# Nanobody variants against a Lentzea anti-sigma factor antagonist

The target, an anti-sigma factor antagonist from Lentzea: MNALFRSDETEPLTITTHTCQGFPVTAVHGEIDMCTEELFCVVLKRQLANKPSVLVVDLRGVTFLGSSGIHVLLAGHTDAQLIGTRFAVVANQRAVLMPLSVTGLDLVFDLHHDLHEALRVHAA

The starting binder, a 115-residue nanobody (VHH): EVQLVESGGGLVQAGESLRLSCAASGSIDDDYFFGWYRQPPGKQREGVAAIDDDDDTLYAESVKGRFAISKANAKNTVYLQMNSLRPEDTAVYYCKVDDSSGNYWGQGTQVTVSS

Co-folded model of the target and the binder:
């Protein structure tokens, strides 16, 4: 159930997957850029392959979100819609929220500032 | 609790400039950013520009080089300088502030750019 994924870059991206209150959570730490986005994409695809009712993507550990990372998030959101999975994003820091704001994706994503809130909203 | 009031909208001709203001009342926590958004007629609201408490800025590609976001010295007011306006910039413009406690929106101000 729990897994750790790490890129081979100088500034590695670290991804852990676990289950919290019955929902799969993908927690991401580090920088999401052109060098690391492939790992993020692969992990999201694996999580979605299980066709969960909800997939929670916890970005609170992300220190940089580049345009490639935004593309991966949007692709994941689209893939989730196609299979009937609710796609919840957790972020509370400027490194994530400002890029989402400028692209308008903060208005598209089911976005929560706190993991507890994201889990509570979807537990119903 | 934070309240935001936008002002400075109006009717202008293509190529002209406008400056929007967003005044915040109330207490804004550290680790904040302001964003400008717009909603063109018949379209969804889209992001325009953002500035954080360290004065780092980001812009939507469609406005880069024409629009500039800035803050007043008092930190409670943010501006959007809009230059070389085009009819495509016609929209209701909204201000948002995001801080550790949540996010807050203004009521919007209409900008209409005629050819």
């Amino acid at each position: 159930m729990n897994a750790l994924f790490r890129s081979d870059e100088t500034e590695p991206l670290t991804i852990t997957t676990h289950t919290c209150q019955g929902f799969p959570v993908t927690a991401v730490h580090g920088e999401i850029d052109m060098c690391t986005e492939e790992l993020f994409c692969v992990v999201l695809k694996r999580q979605l392959a299980n066709k969960p009712s909800v997939l929670v993507v916890d970005l609170r550990g992300v220190t940089f979100l580049g345009s490639s990372g935004i593309h991966v998030l949007l692709a994941g959101h689209t893939d989730a819609q196609l299979i009937g999975t609710r796609f919840a994003v957790v972020a509370n820091q400027r490194a994530v929220l400002m890029p989402l704001s400028v692209t308008g994706l903060d208005l598209v994503f089911d976005l929560h500032h706190d993991l507890h809130e994201a889990l509570r909203v979807h537990a119903a | 609790e934070v309240q935001l009031v936008e002002s400075g909208g109006g009717l202008v001709q293509a190529g002209e400039s406008l400056r929007l203001s967003c005044a915040a009342s109330g207490s804004i926590d550290d680790d904040y950013f302001f964003g400008w958004y717009r909603q063109p007629p018949g379209k969804q609201r889209e992001g325009v520009a953002a500035i954080d408490d360290d004065d780092d800025t980001l812009y939507a590609e469609s406005v880069k080089g024409r629009f500039a976001i800035s803050k007043a010295n008092a930190k409670n007011t943010v501006y959007l300088q809009m230059n070389s306006l085009r009819p495509e910039d016609t929209a209701v413009y909204y201000c948002k502030v995001d801080d550790s406690s949540g996010n807050y929106w203004g009521q919007g101000t209409q900008v209409t750019v005629s050819s």

The site was mostly helical, with a hydrophobic patch and two charged residues, R94 and D106. Binder F33 in CDR1 lay against target L97, M98 and S101. In CDR2, A50 and D52 touched target M98, while L58 covered target M98, P99 and V102. Binder D31, D52, D53 and D54 formed salt bridges with target R94, and K96 in CDR3 paired with target D106. From the framework, Y37 hydrogen-bonded to target S101 and D106 and joined binder R45 and W105 against target L107.

All structures were predicted, and the outcomes came from scoring their interfaces rather than from measurement. Each variant was made from, and compared with, the best design so far, called the template. Residues were numbered sequentially along each chain, not by an antibody scheme.

## 1. L58F

L58F put an aromatic ring in place of the CDR2 leucine that rested on target M98, P99 and V102. The predicted loss was large, and the starting design remained the template. The variant could not be placed reliably on the target. Phenylalanine is hydrophobic like leucine, but its larger, rigid ring may not have fitted this surface.

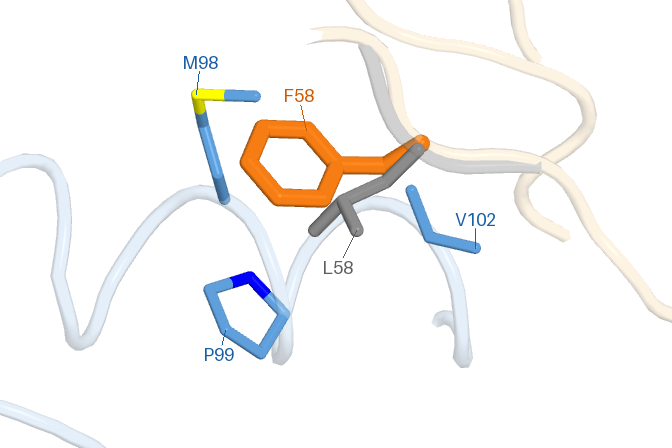
L58F laid onto the template's pose beside target M98, P99 and V102, with the old side chain gray, the new one orange and target residues blue. Throughout, dashed lines are the polar contacts of just the one model drawn; a bond that most other predictions lack is treated as absent in the text.

## 2. I51L and D54Y

Two CDR2 residues changed: I51, which grazed target M98, became leucine, and D54, which formed a salt bridge with target R94, became tyrosine. This variant was far inferior by the score and was dropped. No dependable binding arrangement emerged. Trading a charge partner of R94 for a bulky neutral ring was a plausible cause, though I51L could also have contributed.

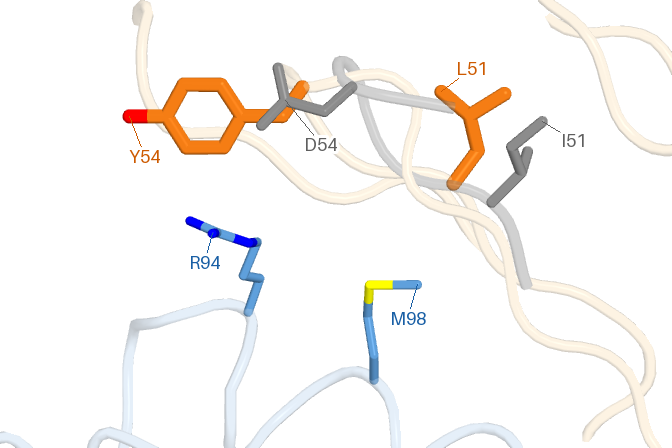
D54Y and I51L with target R94 and M98.

## 3. D53G and D56N

D53G removed a CDR2 side chain that paired with target R94, and D56N neutralized one at the edge of target M98. The modelled interaction got stronger, and both mutations entered the template.

Binder G53 only brushed R94, and N56 stayed marginal to M98. The salt bridge from position 53 was thus dispensable in this setting, perhaps because other aspartates already served the arginine. Less crowding of negative charge or a more flexible loop might have explained the gain, but neither mutation was tested alone.

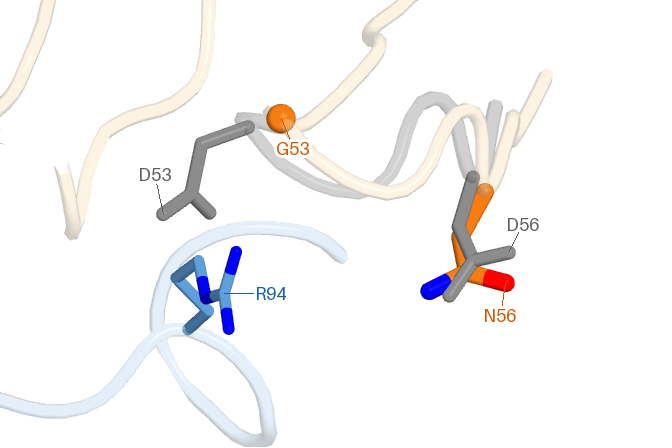
D53G and D56N with target R94.

## 4. G53S and L58A

G53S added a small polar side chain where the binder skimmed target R94, while L58A shortened the leucine covering target M98, P99 and V102. The pair was expected to hurt binding and was not kept. Binder S53 still made little contact with R94, and A58 retained only V102. Alanine was probably too short to span the hydrophobic patch, although a cost from G53S could not be excluded.

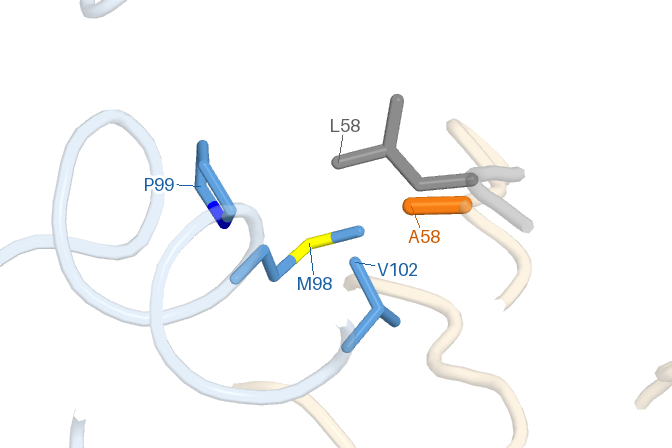
L58A with target M98, P99 and V102.

## 5. S101N

The binder's own S101, a CDR3 residue with no consistent target contact, became asparagine. The score was essentially unchanged, so the template stood. N101 found no lasting partner either, as might be expected when one small polar group replaces another away from the contact surface.

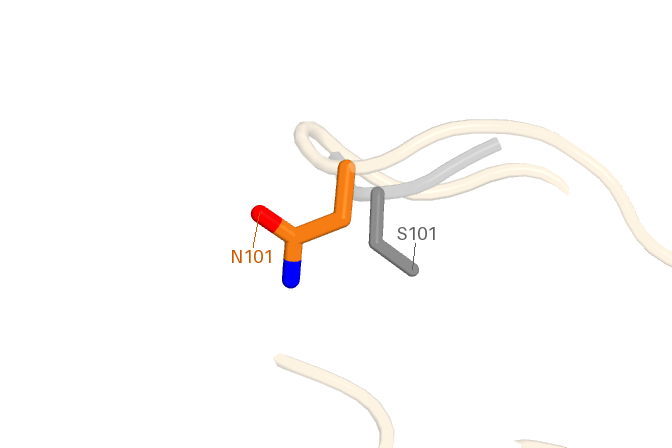
Binder S101N, with no target residue near enough to draw.

## 6. G53W and L58F

This variant placed tryptophan at binder G53, on the fringe of target R94, and phenylalanine at binder L58, over target M98, P99 and V102. The modelled interaction became much weaker, and both mutations were discarded. The prediction gave no trustworthy complex. L58F had produced a large loss alone in variant 1 and could have accounted for this one, leaving the tryptophan's effect unknown.

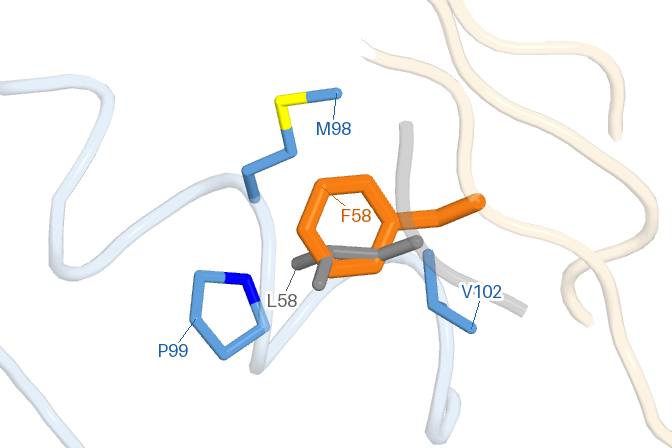
L58F with target M98, P99 and V102.

## 7. Y59T and G102R

Y59T shrank a CDR2 residue that lightly touched target V102, and G102R added a long cationic side chain where CDR3 grazed H113, in a target loop. The result was a predicted gain, and both were carried forward.

T59 and R102 remained just as peripheral, but binder D98 now packed against target H113. The benefit may therefore have been indirect, through a change in how CDR3 settled on the target. It could not be assigned to either mutation individually.

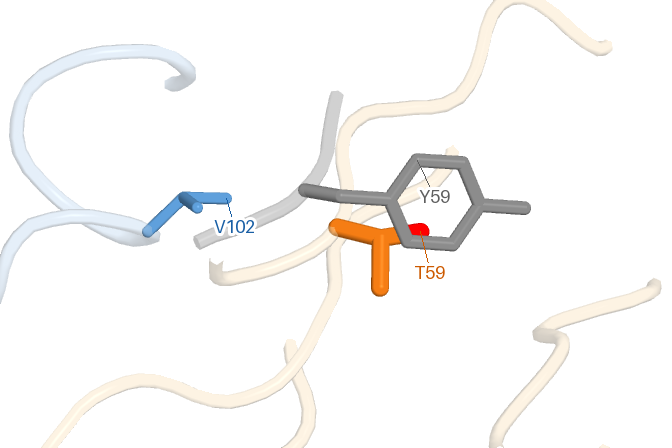
Y59T with target V102.

## 8. S100R and N103T

In CDR3, S100R replaced a serine in faint contact with target N92 and H113, and N103T replaced an asparagine that just reached H113. The variant scored about level with the template and was not adopted. Binder R100 lay against N92 and hydrogen-bonded to it, while T103 stayed at the margin of H113. The cost of ordering and desolvating a long arginine may have offset the new bond.

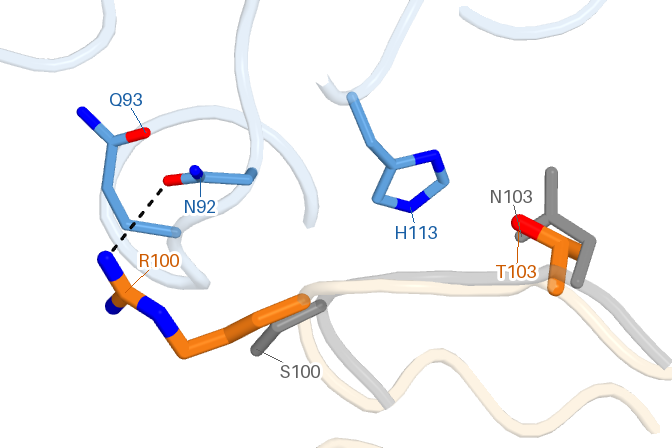
S100R and N103T with target N92, Q93 and H113.

## 9. K96N

K96N exchanged the CDR3 lysine that paired with target D106 for a shorter, neutral amide. This mutation was expected to hurt severely, and the lysine was retained. The binder no longer had a well-defined position on the target. Asparagine has neither lysine's charge nor its reach, which suggested that this salt bridge anchored the modelled complex.

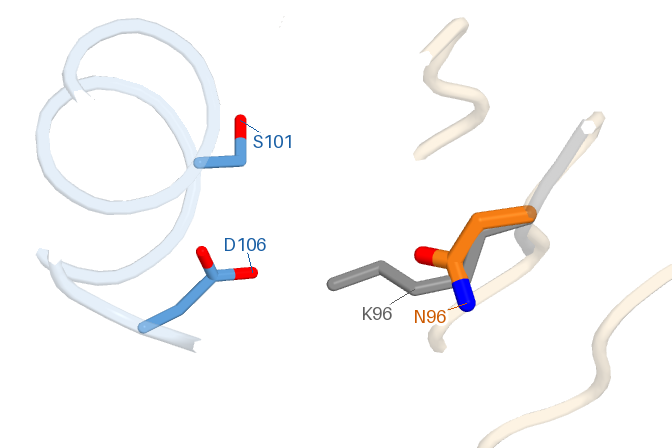
K96N laid onto the template's pose, with target S101 and D106.

## 10. N56T

Binder N56, in glancing contact with target M98, became threonine. The prediction hardly moved, and the template kept its asparagine. T56 touched M98 just as lightly, so this peripheral position seemed to accept either neutral polar side chain.

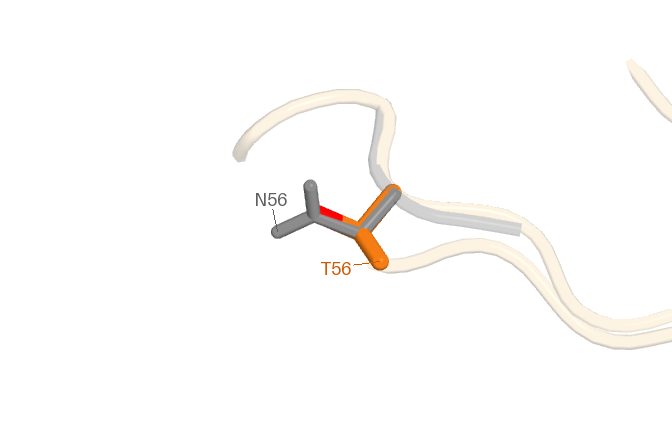
N56T, with no target residue close enough to be shown.

## 11. D54K and L58I

D54K reversed the charge of a binder residue paired with target R94, and L58I moved the branch point of the side chain lying on target M98, P99 and V102. By the score the variant was inferior, and it was set aside.

Binder I58 preserved the leucine's contacts, whereas K54 brought a positive charge close to R94. Repulsion in place of attraction was the likelier explanation, consistent with variant 2, but a subtler penalty from isoleucine remained possible.

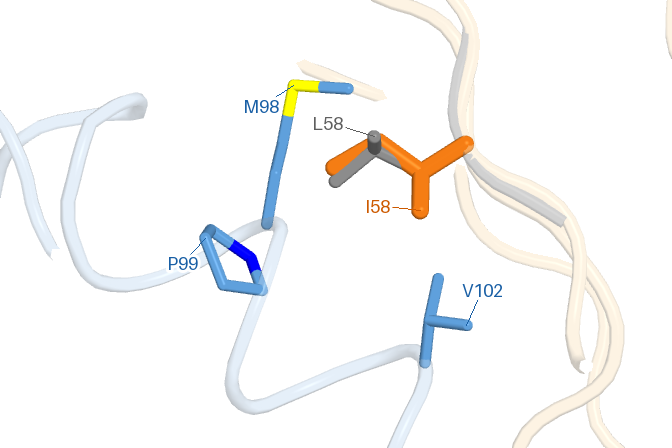
L58I with target M98, P99 and V102.

## 12. L58Y

Tyrosine replaced binder L58, the partner of target M98, P99 and V102. A large predicted loss followed, leaving the template unchanged. As with phenylalanine, no convincing pose was found. Both aromatic residues had now been tested alone, and their shared outcome pointed to ring size or shape as the problem more than to tyrosine's hydroxyl.

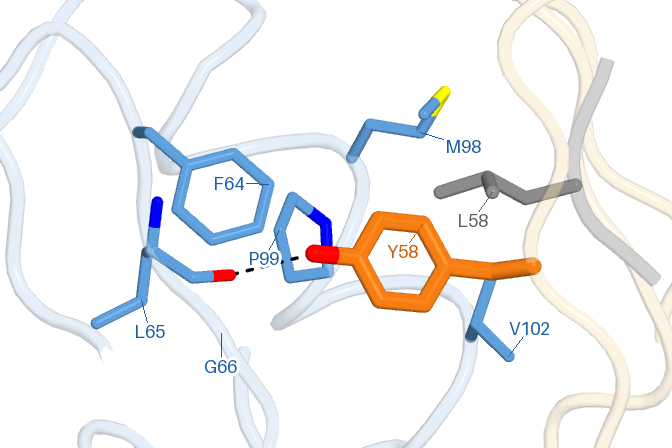
L58Y with target F64, L65, G66, M98, P99 and V102.

## 13. S100D and S101L

Binder S100, which brushed target N92 and H113, became aspartate, and binder S101, by now grazing H113, became leucine. The modelled interaction weakened, and neither mutation was kept.

The new side chains made only slight contact with the same target residues, but the binder shifted. Its F33 lost a contact that it made with target R94 in the template, and its D98 no longer packed against H113. The altered CDR3 apparently disturbed the wider fit, though either mutation could have been responsible.

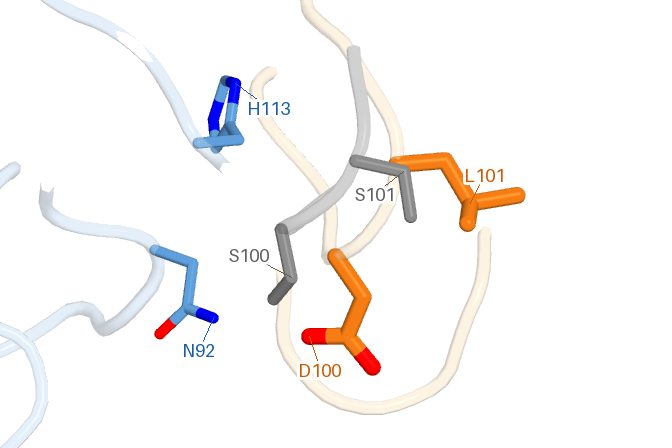
Binder S100D and S101L with target N92 and H113.

## 14. L58F and S101D

L58F, at the leucine spanning target M98, P99 and V102, was combined with S101D, at the binder serine bordering target H113. The combination was far inferior by the score and was rejected. Its placement on the target was uncertain. This matched every earlier variant with a ring at position 58, so little could be learned about the aspartate.

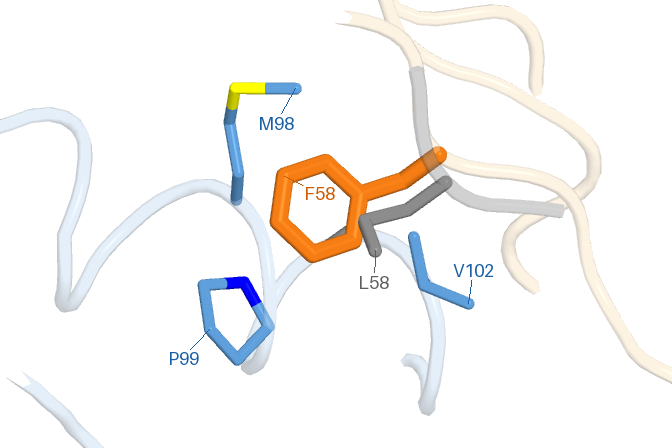
L58F with target M98, P99 and V102.

## 15. S100G

S100G removed the side chain of the CDR3 serine that skimmed target N92 and H113. The variant was superior by the score and became the template. G100 touched those residues just as faintly, so its contacts did not explain the gain. Glycine permits backbone angles that are unfavorable for other residues and may have let the loop sit more comfortably.

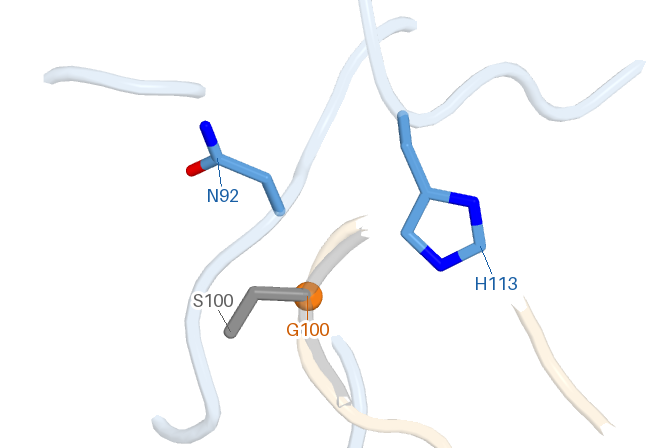
S100G with target N92 and H113.

## 16. G100N and R102I

G100N added an amide where CDR3 lightly met target N92 and H113, and R102I put a branched hydrophobic residue in place of the arginine at the edge of H113. Together they gave a predicted loss, and the template was retained.

Neither new residue kept a stable target contact. Binder S101 gained a hydrogen bond to the backbone of target N92 and packed against H113, but binder D98 lost both its hydrogen bond and its packing with H113. The new contacts seemingly did not make up for those of D98, and the two mutations' effects could not be separated.

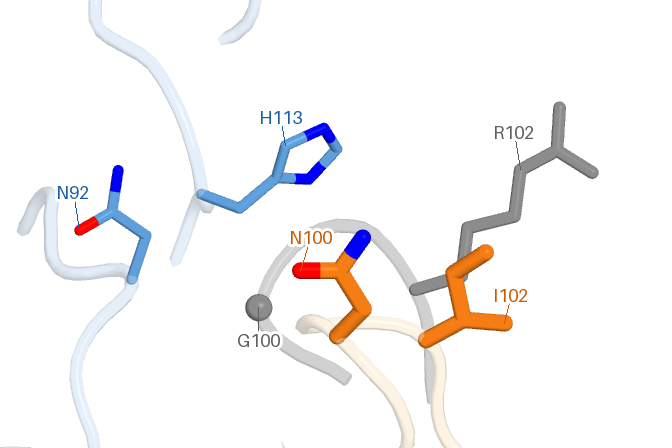
G100N and R102I with target N92 and H113.

## The resulting design

The best design overall was variant 15: EVQLVESGGGLVQAGESLRLSCAASGSIDDDYFFGWYRQPPGKQREGVAAIDGDDNTLTAESVKGRFAISKANAKNTVYLQMNSLRPEDTAVYYCKVDDGSRNYWGQGTQVTVSS

It carried D53G, D56N, Y59T, S100G and G102R. By the score it was far superior to the starting nanobody, and its interface was predicted with confidence.

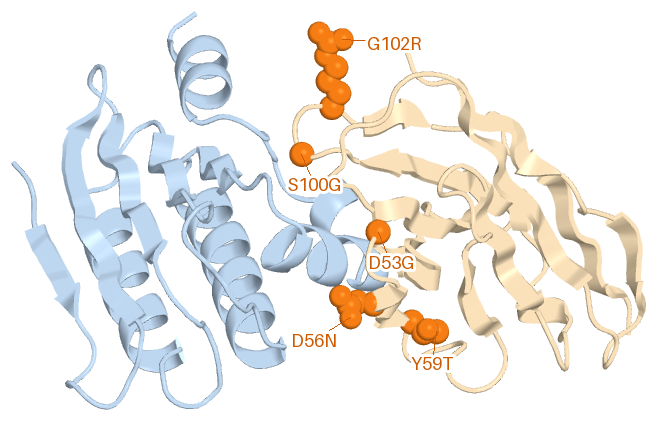
The whole final complex, with the target pale blue, the binder pale orange and side chains that differ from the start as orange spheres.

## What the target wanted from a binder

The predictions favored a medium-sized aliphatic side chain at binder position 58, with leucine covering target M98, P99 and V102. They also favored complementary charges: binder K96 opposite target D106, and acidic D31, D52 and D54 around target R94. Binder F33, Y37, A50, R45 and W105 supplied further packing, much of it aromatic, and Y37 added hydrogen bonds. These five, like D31 and D52, were never varied.

The predicted gains came from the rim of the interface. There the models favored glycine at binder position 100 and a CDR3 arrangement in which D98 packed against and hydrogen-bonded to target H113. The final design also had a backbone hydrogen bond between binder S101 and that histidine.

The clearest things to avoid in the binder were phenylalanine or tyrosine at 58 and loss of the lysine at 96. Paired mutations argued, less directly, against alanine at 58, an aromatic or positive residue at 54, and CDR3 changes that cost D98 its contact with target H113.